Editing a nanobody against a bacterial DUF3718-domain protein

Some binding sites ask for one kind of chemistry. This one asks for two at once. The target is a DUF3718 domain-containing protein from bacteria, and the site combines a greasy helix face with strands that carry aromatic rings, nonpolar side chains and a few charges, edged by small polar loops. A binder has to cover the oily parts without stranding its own polar groups, and still satisfy the charged and polar ones.

The binder is a nanobody, whose three variable loops (CDR1, CDR2 and CDR3) do most of the touching. Structures and outcomes alike come from computation, not from experiments, so whether any of these designs really binds is unknown.

Target sequence: MKVILFLVISGISNGSDEAFNYQLQKEYTDTKECVQASIIMRKVLRAEDNLQARETDVFAHCEISKEGLNAEEYSQESNKIRRLEKFYTTTKW

Starting nanobody: EVQLVESGGGLVQAGGSLRLSCVASGITSSLEIMAWYRQPPGNERDWVATIIGDVTRYADSVKGRFTVSRDNAKNTLYLQMNSLEPEDTATYYCWDIWNLIWGQGTLVTVSS

Predicted starting complex, target first:
Amino acid sequence: MKVILFLVISGISNGSDEAFNYQLQKEYTDTKECVQASIIMRKVLRAEDNLQARETDVFAHCEISKEGLNAEEYSQESNKIRRLEKFYTTTKW
Amino acid sequence: EVQLVESGGGLVQAGGSLRLSCVASGITSSLEIMAWYRQPPGNERDWVATIIGDVTRYADSVKGRFTVSRDNAKNTLYLQMNSLEPEDTATYYCWDIWNLIWGQGTLVTVSS
């Protein structure tokens, strides 16, 4: 089963009014690892800029690949991701 | 598997310059989202700089003195440190944020 981390970073470049938008994705085989990575990236990328300025938006989300899953299996695995995100967002780990 | 190796540290007098290198190896290394951190003796790691694609950001304490650059052909991240001060003394680490891999660190000592 494949889990895909989607990362979108956007903001204003170097204090100018020129906007940037940076998008990457990465495959994981472990849903927990993907969710942990997404939360770490959001924390690190937002917090470092927040100490200087709140100029960068970070979106990081894990999504289950539909490959080999029916609609119900996809929904169940997607719900697992949401539960893990809530858990790691609210629990020190 | 991605590995990061920093080099270029050493002893330098205040006002001097050093260039640190962080060489990445591994089948999936891309250097797209990277950072430099430093750990002064007896202290926690402090953020120094981040590079995201072509966008760079710096801590106020190093802005104007330090420059991050990347050479994708050599899989190397650089930190050019100019006008060094004794408070810049630290072990410097590169961090691949995308892969969540730290380097081993390189020691920079700035003497008066």
């Amino acid at each position: 089963m494949k889990v895909i981390l989607f990362l979108v970073i956007s903001g204003i470049s170097n204090g100018s009014d020129e906007a940037f938008n940076y998008q990457l994705q990465k495959e994981y085989t472990d849903t927990k690892e993907c969710v942990q990575a997404s939360i770490i990236m959001r924390k690190v990328l937002r917090a470092e800029d927040n100490l200087q300025a709140r100029e960068t938006d970070v979106f990081a989300h894990c999504e289950i690949s539909k490959e080999g899953l029916n609609a119900e299996e996809y929904s169940q695995e997607s719900n697992k991701i949401r539960r893990l995100e809530k858990f790691y967002t609210t629990t020190k780990w | 598997e991605v590995q990061l190796v920093e080099s270029g540290g050493g002893l330098v007098q205040a006002g001097g310059s050093l260039r640190l290198s962080c060489v990445a190896s591994g089948i999936t290394s891309s250097l797209e989202i990277m950072a430099w951190y430093r750990q002064p003796p007896g202290n926690e790691r402090d953020w120094v700089a981040t590079i995201i694609g072509d966008v760079t950001r710096y801590a106020d304490s190093v802005k104007g003195r330090f420059t991050v650059s990347r050479d994708n052909a050599k899989n190397t991240l650089y930190l050019q440190m100019n006008s060094l001060e004794p408070e810049d003394t630290a072990t410097y680490y590169c961090w691949d944020i995308w892969n969540l891999i730290w380097g081993q660190g390189t020691l920079v000592t700035v003497s008066s």

Residues are numbered sequentially along each chain. In the starting model, CDR3 covers the helix: W95, I97 and L100 lie against target residues A37, I40, V44 and L45. W98 packs on L7, L24, Q25, K26 and M41, and N99 hydrogen-bonds to K26. CDR2 faces the strands, with I52 on I9 and Y22. Each mutant below is built on the current lead, the best design so far.

The first mutant pairs V55P in CDR2 with N99A in CDR3. V55 packs on the target's F20, and N99 holds the hydrogen bond to K26. Honestly, the V55P, N99A mutant looks like a step backward in the predictions, and the starting design stays the lead. The model finds no placement it can trust, so there are no new contacts to read. Alanine cannot replace asparagine's side-chain hydrogen bond, which may be part of the problem.

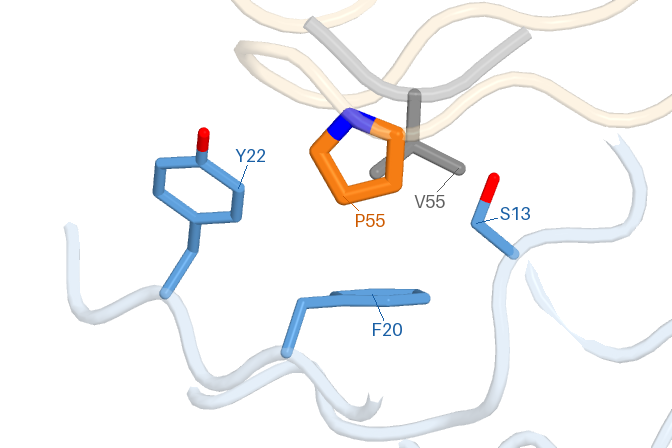
Close-up of V55P, with the old side chain in gray, the new one in orange and target residues S13, F20 and Y22 in blue. These views use one predicted model apiece and draw its polar contacts as dashes; the text counts only contacts that most of the models share.

Next come G53I and T56P, both in CDR2. G53 only grazes the target's Y22, and the binder's T56 only grazes N14. Following G53I and T56P, the complex with the target is predicted to be more stable, and this mutant becomes the lead. I53 now packs on Y22 and L24, while P56 has no steady contact. Nearby, W47 reaches L51, and both W47 and T50 hydrogen-bond to E48. The added nonpolar surface at 53 probably helps, though the pair was only tested together.

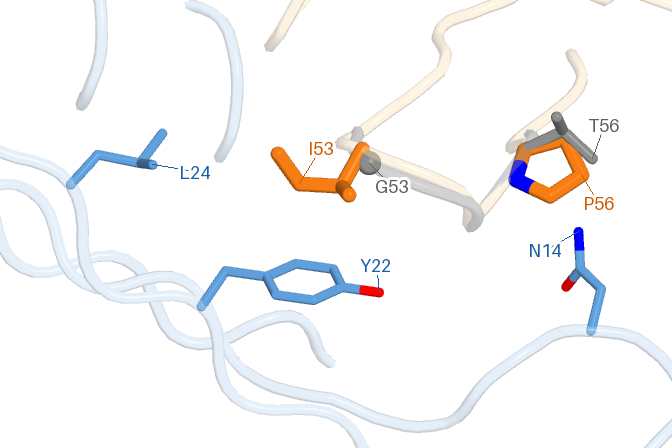
Close-up of G53I and T56P, with target residues N14, Y22 and L24 in blue.

The third mutant combines E32P in CDR1 with V55R in CDR2. E32 packs on L24, and V55 on F20 and Y22. E32P with V55R in the binder, when compared with the current lead, produces tighter predicted binding, and it is carried forward. P32 keeps L24. R55 keeps both aromatic neighbors and adds a hydrogen bond to Y22 and a salt bridge with E18. Opposite charges meeting is a plausible reason, but E32P could also contribute.

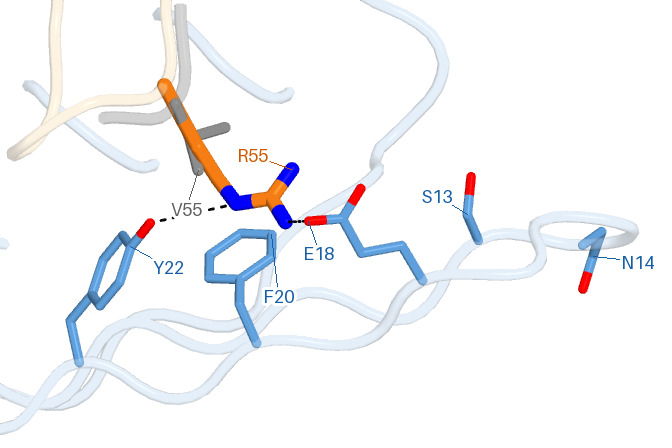
Close-up of V55R, with target residues S13, N14, E18, F20 and Y22 in blue.

I52V and L100R follow. I52, in CDR2, packs on I9 and Y22; L100, in CDR3, packs on A37 and I40. As far as binding the target goes, I52V with L100R is predicted to be detrimental, and the lead is unchanged. V52 keeps its contacts, but R100 holds only A37, and W47 and Y58 both lose their contacts with Q52. A charged side chain suits this nonpolar patch poorly, which may explain the loss.

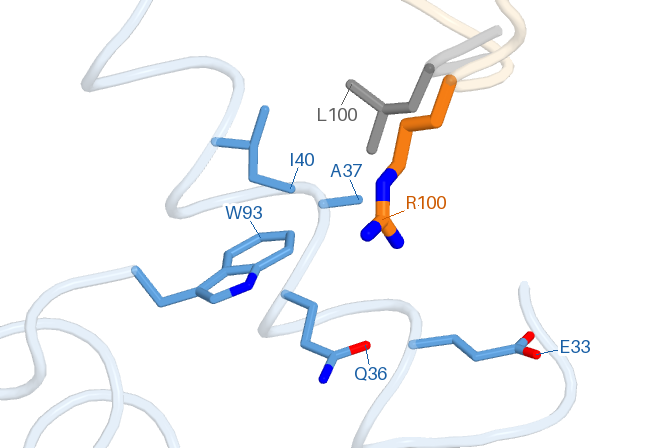
Close-up of L100R, with target residues E33, Q36, A37, I40 and W93 in blue.

The next mutant changes two CDR2 arginines: R55D and R57L. R55 has its salt bridge with E18 and its contacts with F20 and Y22. R57 forms salt bridges with E48 and D49 and hydrogen bonds to the backbone of L45 and to the target's T56. Honestly, the R55D, R57L mutant looks like an improvement in the predictions, and it takes over as the lead. The salt bridges are gone, but D55 keeps F20, Y22 and the hydrogen bond to Y22, and L57 packs on F20. I52 also gains F20, and the backbones of P56 and Y58 hydrogen-bond to S13 and N14. Leucine's nonpolar match to F20 is a likely contributor, though the two changes cannot be separated.

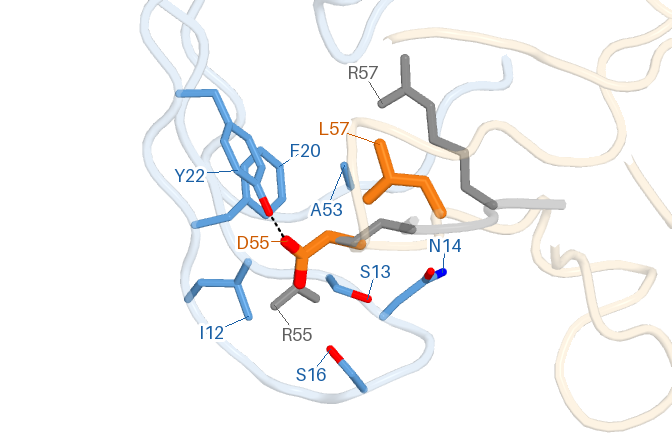
Close-up of R57L and R55D, with target residues I12, S13, N14, S16, F20, Y22 and A53 in blue.

Now I53G and D55N, again in CDR2. I53 packs on Y22; D55 packs on F20 and Y22 and hydrogen-bonds to Y22. Following I53G and D55N, the complex with the target is predicted to be far less stable, so the lead stays. G53 hardly meets Y22, and N55 keeps only F20. P32 picks up Y22, evidently without making up the difference. Glycine has no side chain to cover the ring, a probable part of the cost.

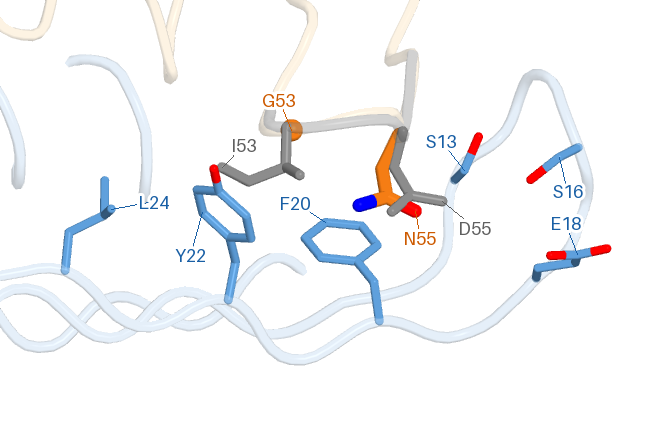
Close-up of D55N and I53G, with target residues S13, S16, E18, F20, Y22 and L24 in blue.

D54G is paired with N99F. D54, in CDR2, only brushes Y22, while N99 hydrogen-bonds to K26. D54G with N99F in the binder, when compared with the current lead, produces looser predicted binding, and it is set aside. G54 still brushes Y22 and I97 gains M41, but F99 has little contact with K26. Phenylalanine's side chain cannot make the lost hydrogen bond, a reasonable suspect.

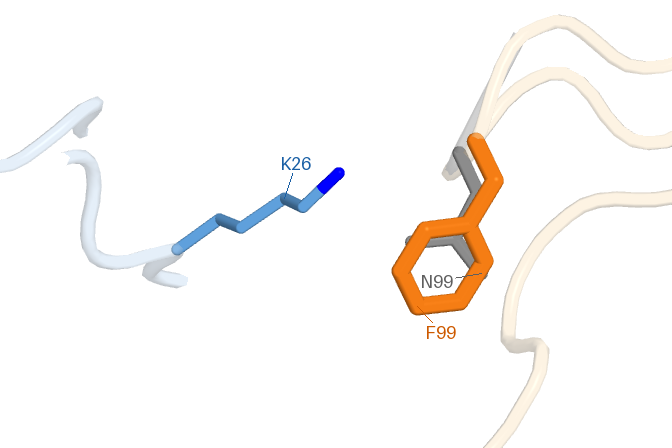
Close-up of N99F, with target residue K26 in blue.

I33V and I52M swap nonpolar residues for other nonpolar ones. I33, in CDR1, packs on L24 and L45; I52 packs on I9, F20 and Y22. As far as binding the target goes, I33V with I52M is predicted to be detrimental, and the lead holds. M52 keeps all three neighbors and P56 gains G15, but V33 makes only slight contact with its surroundings. Valine is smaller than isoleucine, so it may leave this spot underfilled.

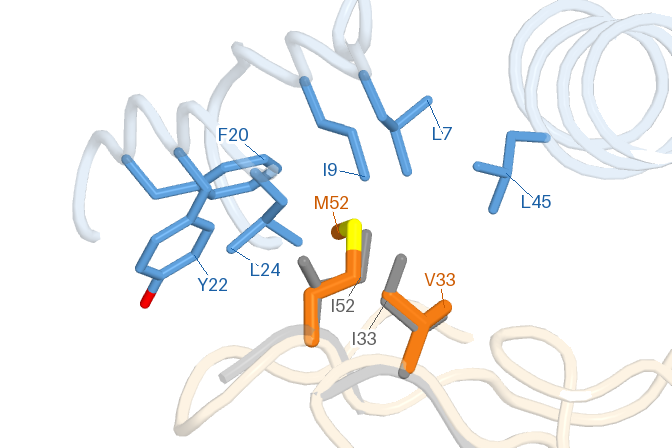
Close-up of I52M and I33V, with target residues L7, I9, F20, Y22, L24 and L45 in blue.

T50S and I53A trim CDR2. T50 lightly touches L45, and I53 packs on Y22. Honestly, the T50S, I53A mutant looks like a step backward in the predictions, and the lead remains. S50 has no steady contact, while A53 still packs on Y22. Alanine offers less nonpolar surface than isoleucine, which may matter even with the contact kept.

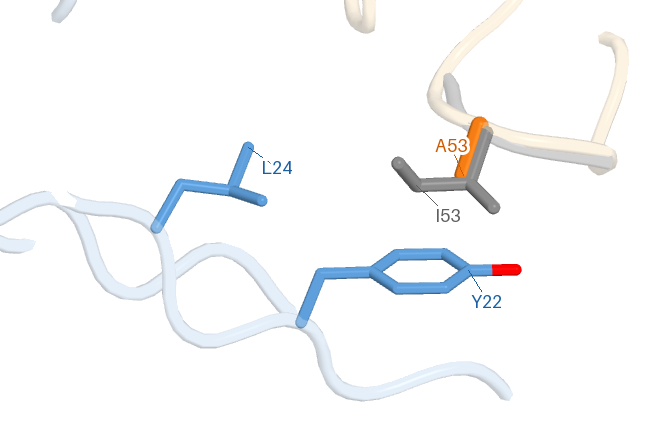
Close-up of I53A, with target residues Y22 and L24 in blue.

I33M and L100F put other nonpolar side chains in CDR1 and CDR3. I33 packs on L24 and L45, L100 on A37 and I40. Following I33M and L100F, the complex with the target is predicted to be less stable, so neither is kept. M33 trades L24 for L7 and M41, F100 adds M41, and I52 adds L45. The contacts, richer on paper, do not explain the result.

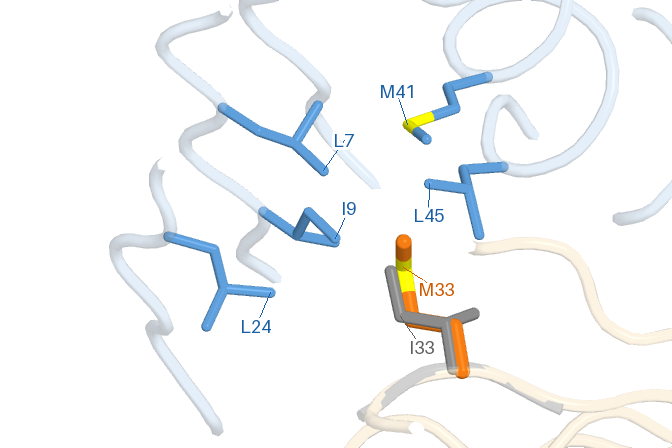
Close-up of I33M, with target residues L7, I9, L24, M41 and L45 in blue.

D55W and I97E are more drastic. D55 has its contacts with F20 and Y22, including the hydrogen bond, and I97 packs on V44 and L45. D55W with I97E in the binder, when compared with the current lead, produces much looser predicted binding, and the lead stands. The model again offers no trustworthy placement. A negative charge facing V44 and L45 is a likely problem, but tryptophan at 55 could be one too.

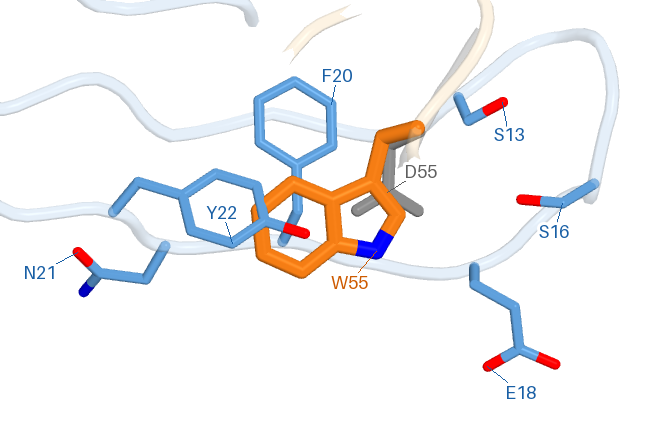
Close-up of D55W, laid onto the earlier design's pose, with target residues S13, S16, E18, F20, N21 and Y22 in blue.

D54H and P56D return to CDR2. D54 brushes Y22, and the backbone of P56 hydrogen-bonds to S13. As far as binding the target goes, D54H with P56D is predicted to be detrimental, and the lead is kept. H54 touches Y22 no more firmly. D56 keeps the bond to S13 and gains further hydrogen bonds, to S13 and to the backbone of N14. The contacts therefore leave the loss unexplained.

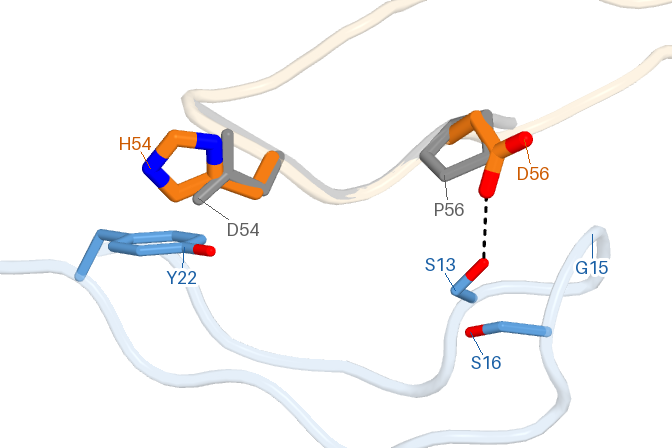
Close-up of P56D and D54H, with target residues S13, G15, S16 and Y22 in blue.

I97R and N99D bring charge into CDR3, where I97 packs on V44 and L45 and N99 hydrogen-bonds to K26. Honestly, the I97R, N99D mutant looks like a step backward in the predictions, and the lead is unchanged. R97 keeps V44 and L45, hydrogen-bonds to the backbone of M41 and forms a salt bridge with E48; D99 forms one with K26. I33, however, loses L45. Placing charge in a largely nonpolar area may cost more than these new bonds return.

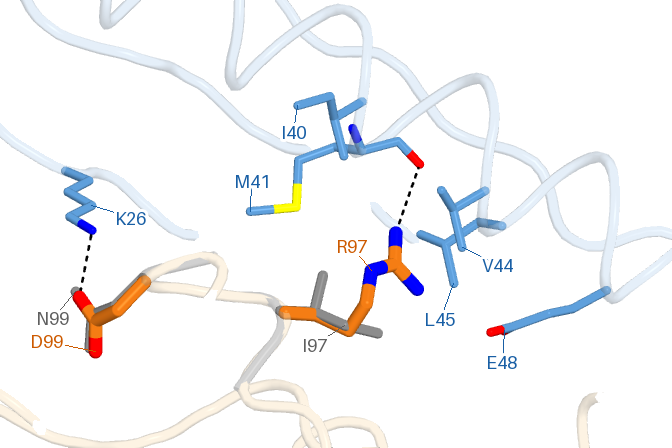
Close-up of I97R and N99D, with target residues K26, I40, M41, V44, L45 and E48 in blue.

W98Q and N99Q alter neighbors in CDR3. W98 packs on L7, L24, Q25, K26 and M41, and its backbone hydrogen-bonds to K26, as does the N99 side chain. Following W98Q and N99Q, the complex with the target is predicted to be far less stable, and the lead remains. No dependable placement emerges. Glutamine lacks tryptophan's broad aromatic surface, which probably hurts.

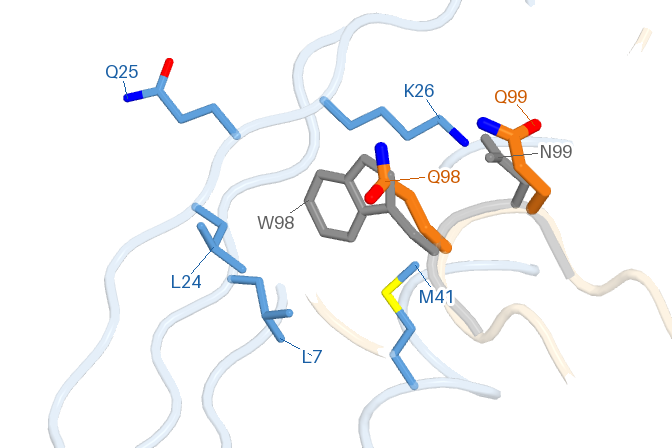
Close-up of W98Q and N99Q, laid onto the earlier design's pose, with target residues L7, L24, Q25, K26 and M41 in blue.

I52L and W98F are gentler on paper. I52 packs on I9, F20 and Y22, and W98 has the contacts just described. I52L with W98F in the binder, when compared with the current lead, produces much looser predicted binding, so the lead holds. L52 keeps its three neighbors. F98 loses Q25 and the backbone hydrogen bond to K26, and I97 loses V44. Phenylalanine is aromatic but smaller than tryptophan, so it may cover too little.

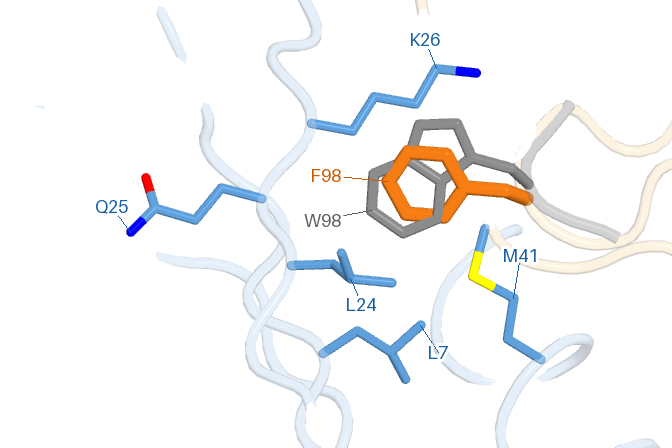
Close-up of W98F, with target residues L7, L24, Q25, K26 and M41 in blue.

D55Q is joined by I97Y. D55 has F20, Y22 and its hydrogen bond to Y22; I97 has V44 and L45. As far as binding the target goes, D55Q with I97Y is predicted to be detrimental, and the lead stays. Q55 keeps both aromatic neighbors, adds S13, and hydrogen-bonds to S16 and E18 instead of Y22. Y97 keeps its contacts and P56 gains G15, but W95 loses V44. The contact changes are mixed and do not settle the cause.

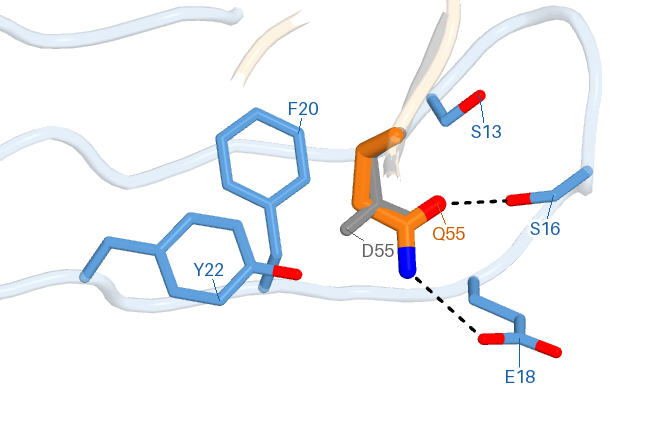
Close-up of D55Q, with target residues S13, S16, E18, F20 and Y22 in blue.

The overall best is therefore the R55D, R57L mutant. It differs from the start by E32P, G53I, V55D, T56P and R57L, and is predicted to be far better than the starting design.

Final nanobody: EVQLVESGGGLVQAGGSLRLSCVASGITSSLPIMAWYRQPPGNERDWVATIIIDDPLYADSVKGRFTVSRDNAKNTLYLQMNSLEPEDTATYYCWDIWNLIWGQGTLVTVSS

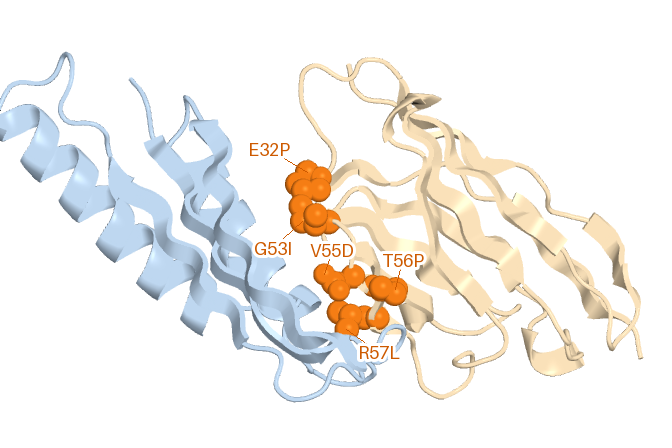
The whole final complex, with the target in pale blue, the binder in pale orange and the side chains that differ from the start as orange spheres.

What does this target want from a binder? The predictions favor a nonpolar CDR3 against the helix: I97 on V44 and L45, L100 on A37 and I40, and W95, never varied here, on I40 and V44. Arginine, glutamate and tyrosine at 97 all fared worse, as did arginine and phenylalanine at 100, so being greasy or large is not enough.

W98 looks central, since both mutants that replaced it fell far behind. It calls for a broad aromatic side chain. At 99, asparagine's hydrogen bond to K26 is favored; alanine, phenylalanine, aspartate and glutamine all came out worse, even though aspartate formed a salt bridge.

On the strand side, isoleucine is favored at 33, 52 and 53. Position 53 has the clearest pattern: gaining isoleucine accompanied an improvement, and cutting it to glycine or alanine accompanied losses. L57 adds nonpolar contact with F20. At 55, aspartate is favored for its contacts with F20 and Y22; arginine also did well in an earlier lead, while asparagine, glutamine and tryptophan did not. P56 is preferred over aspartate, for reasons the contacts do not show.

Nearly every mutant carried two changes, so these are leanings rather than isolated effects. The predictions advise against putting charge on the helix-facing nonpolar positions, shrinking W98 or I53, and counting new hydrogen bonds or salt bridges as gains in themselves.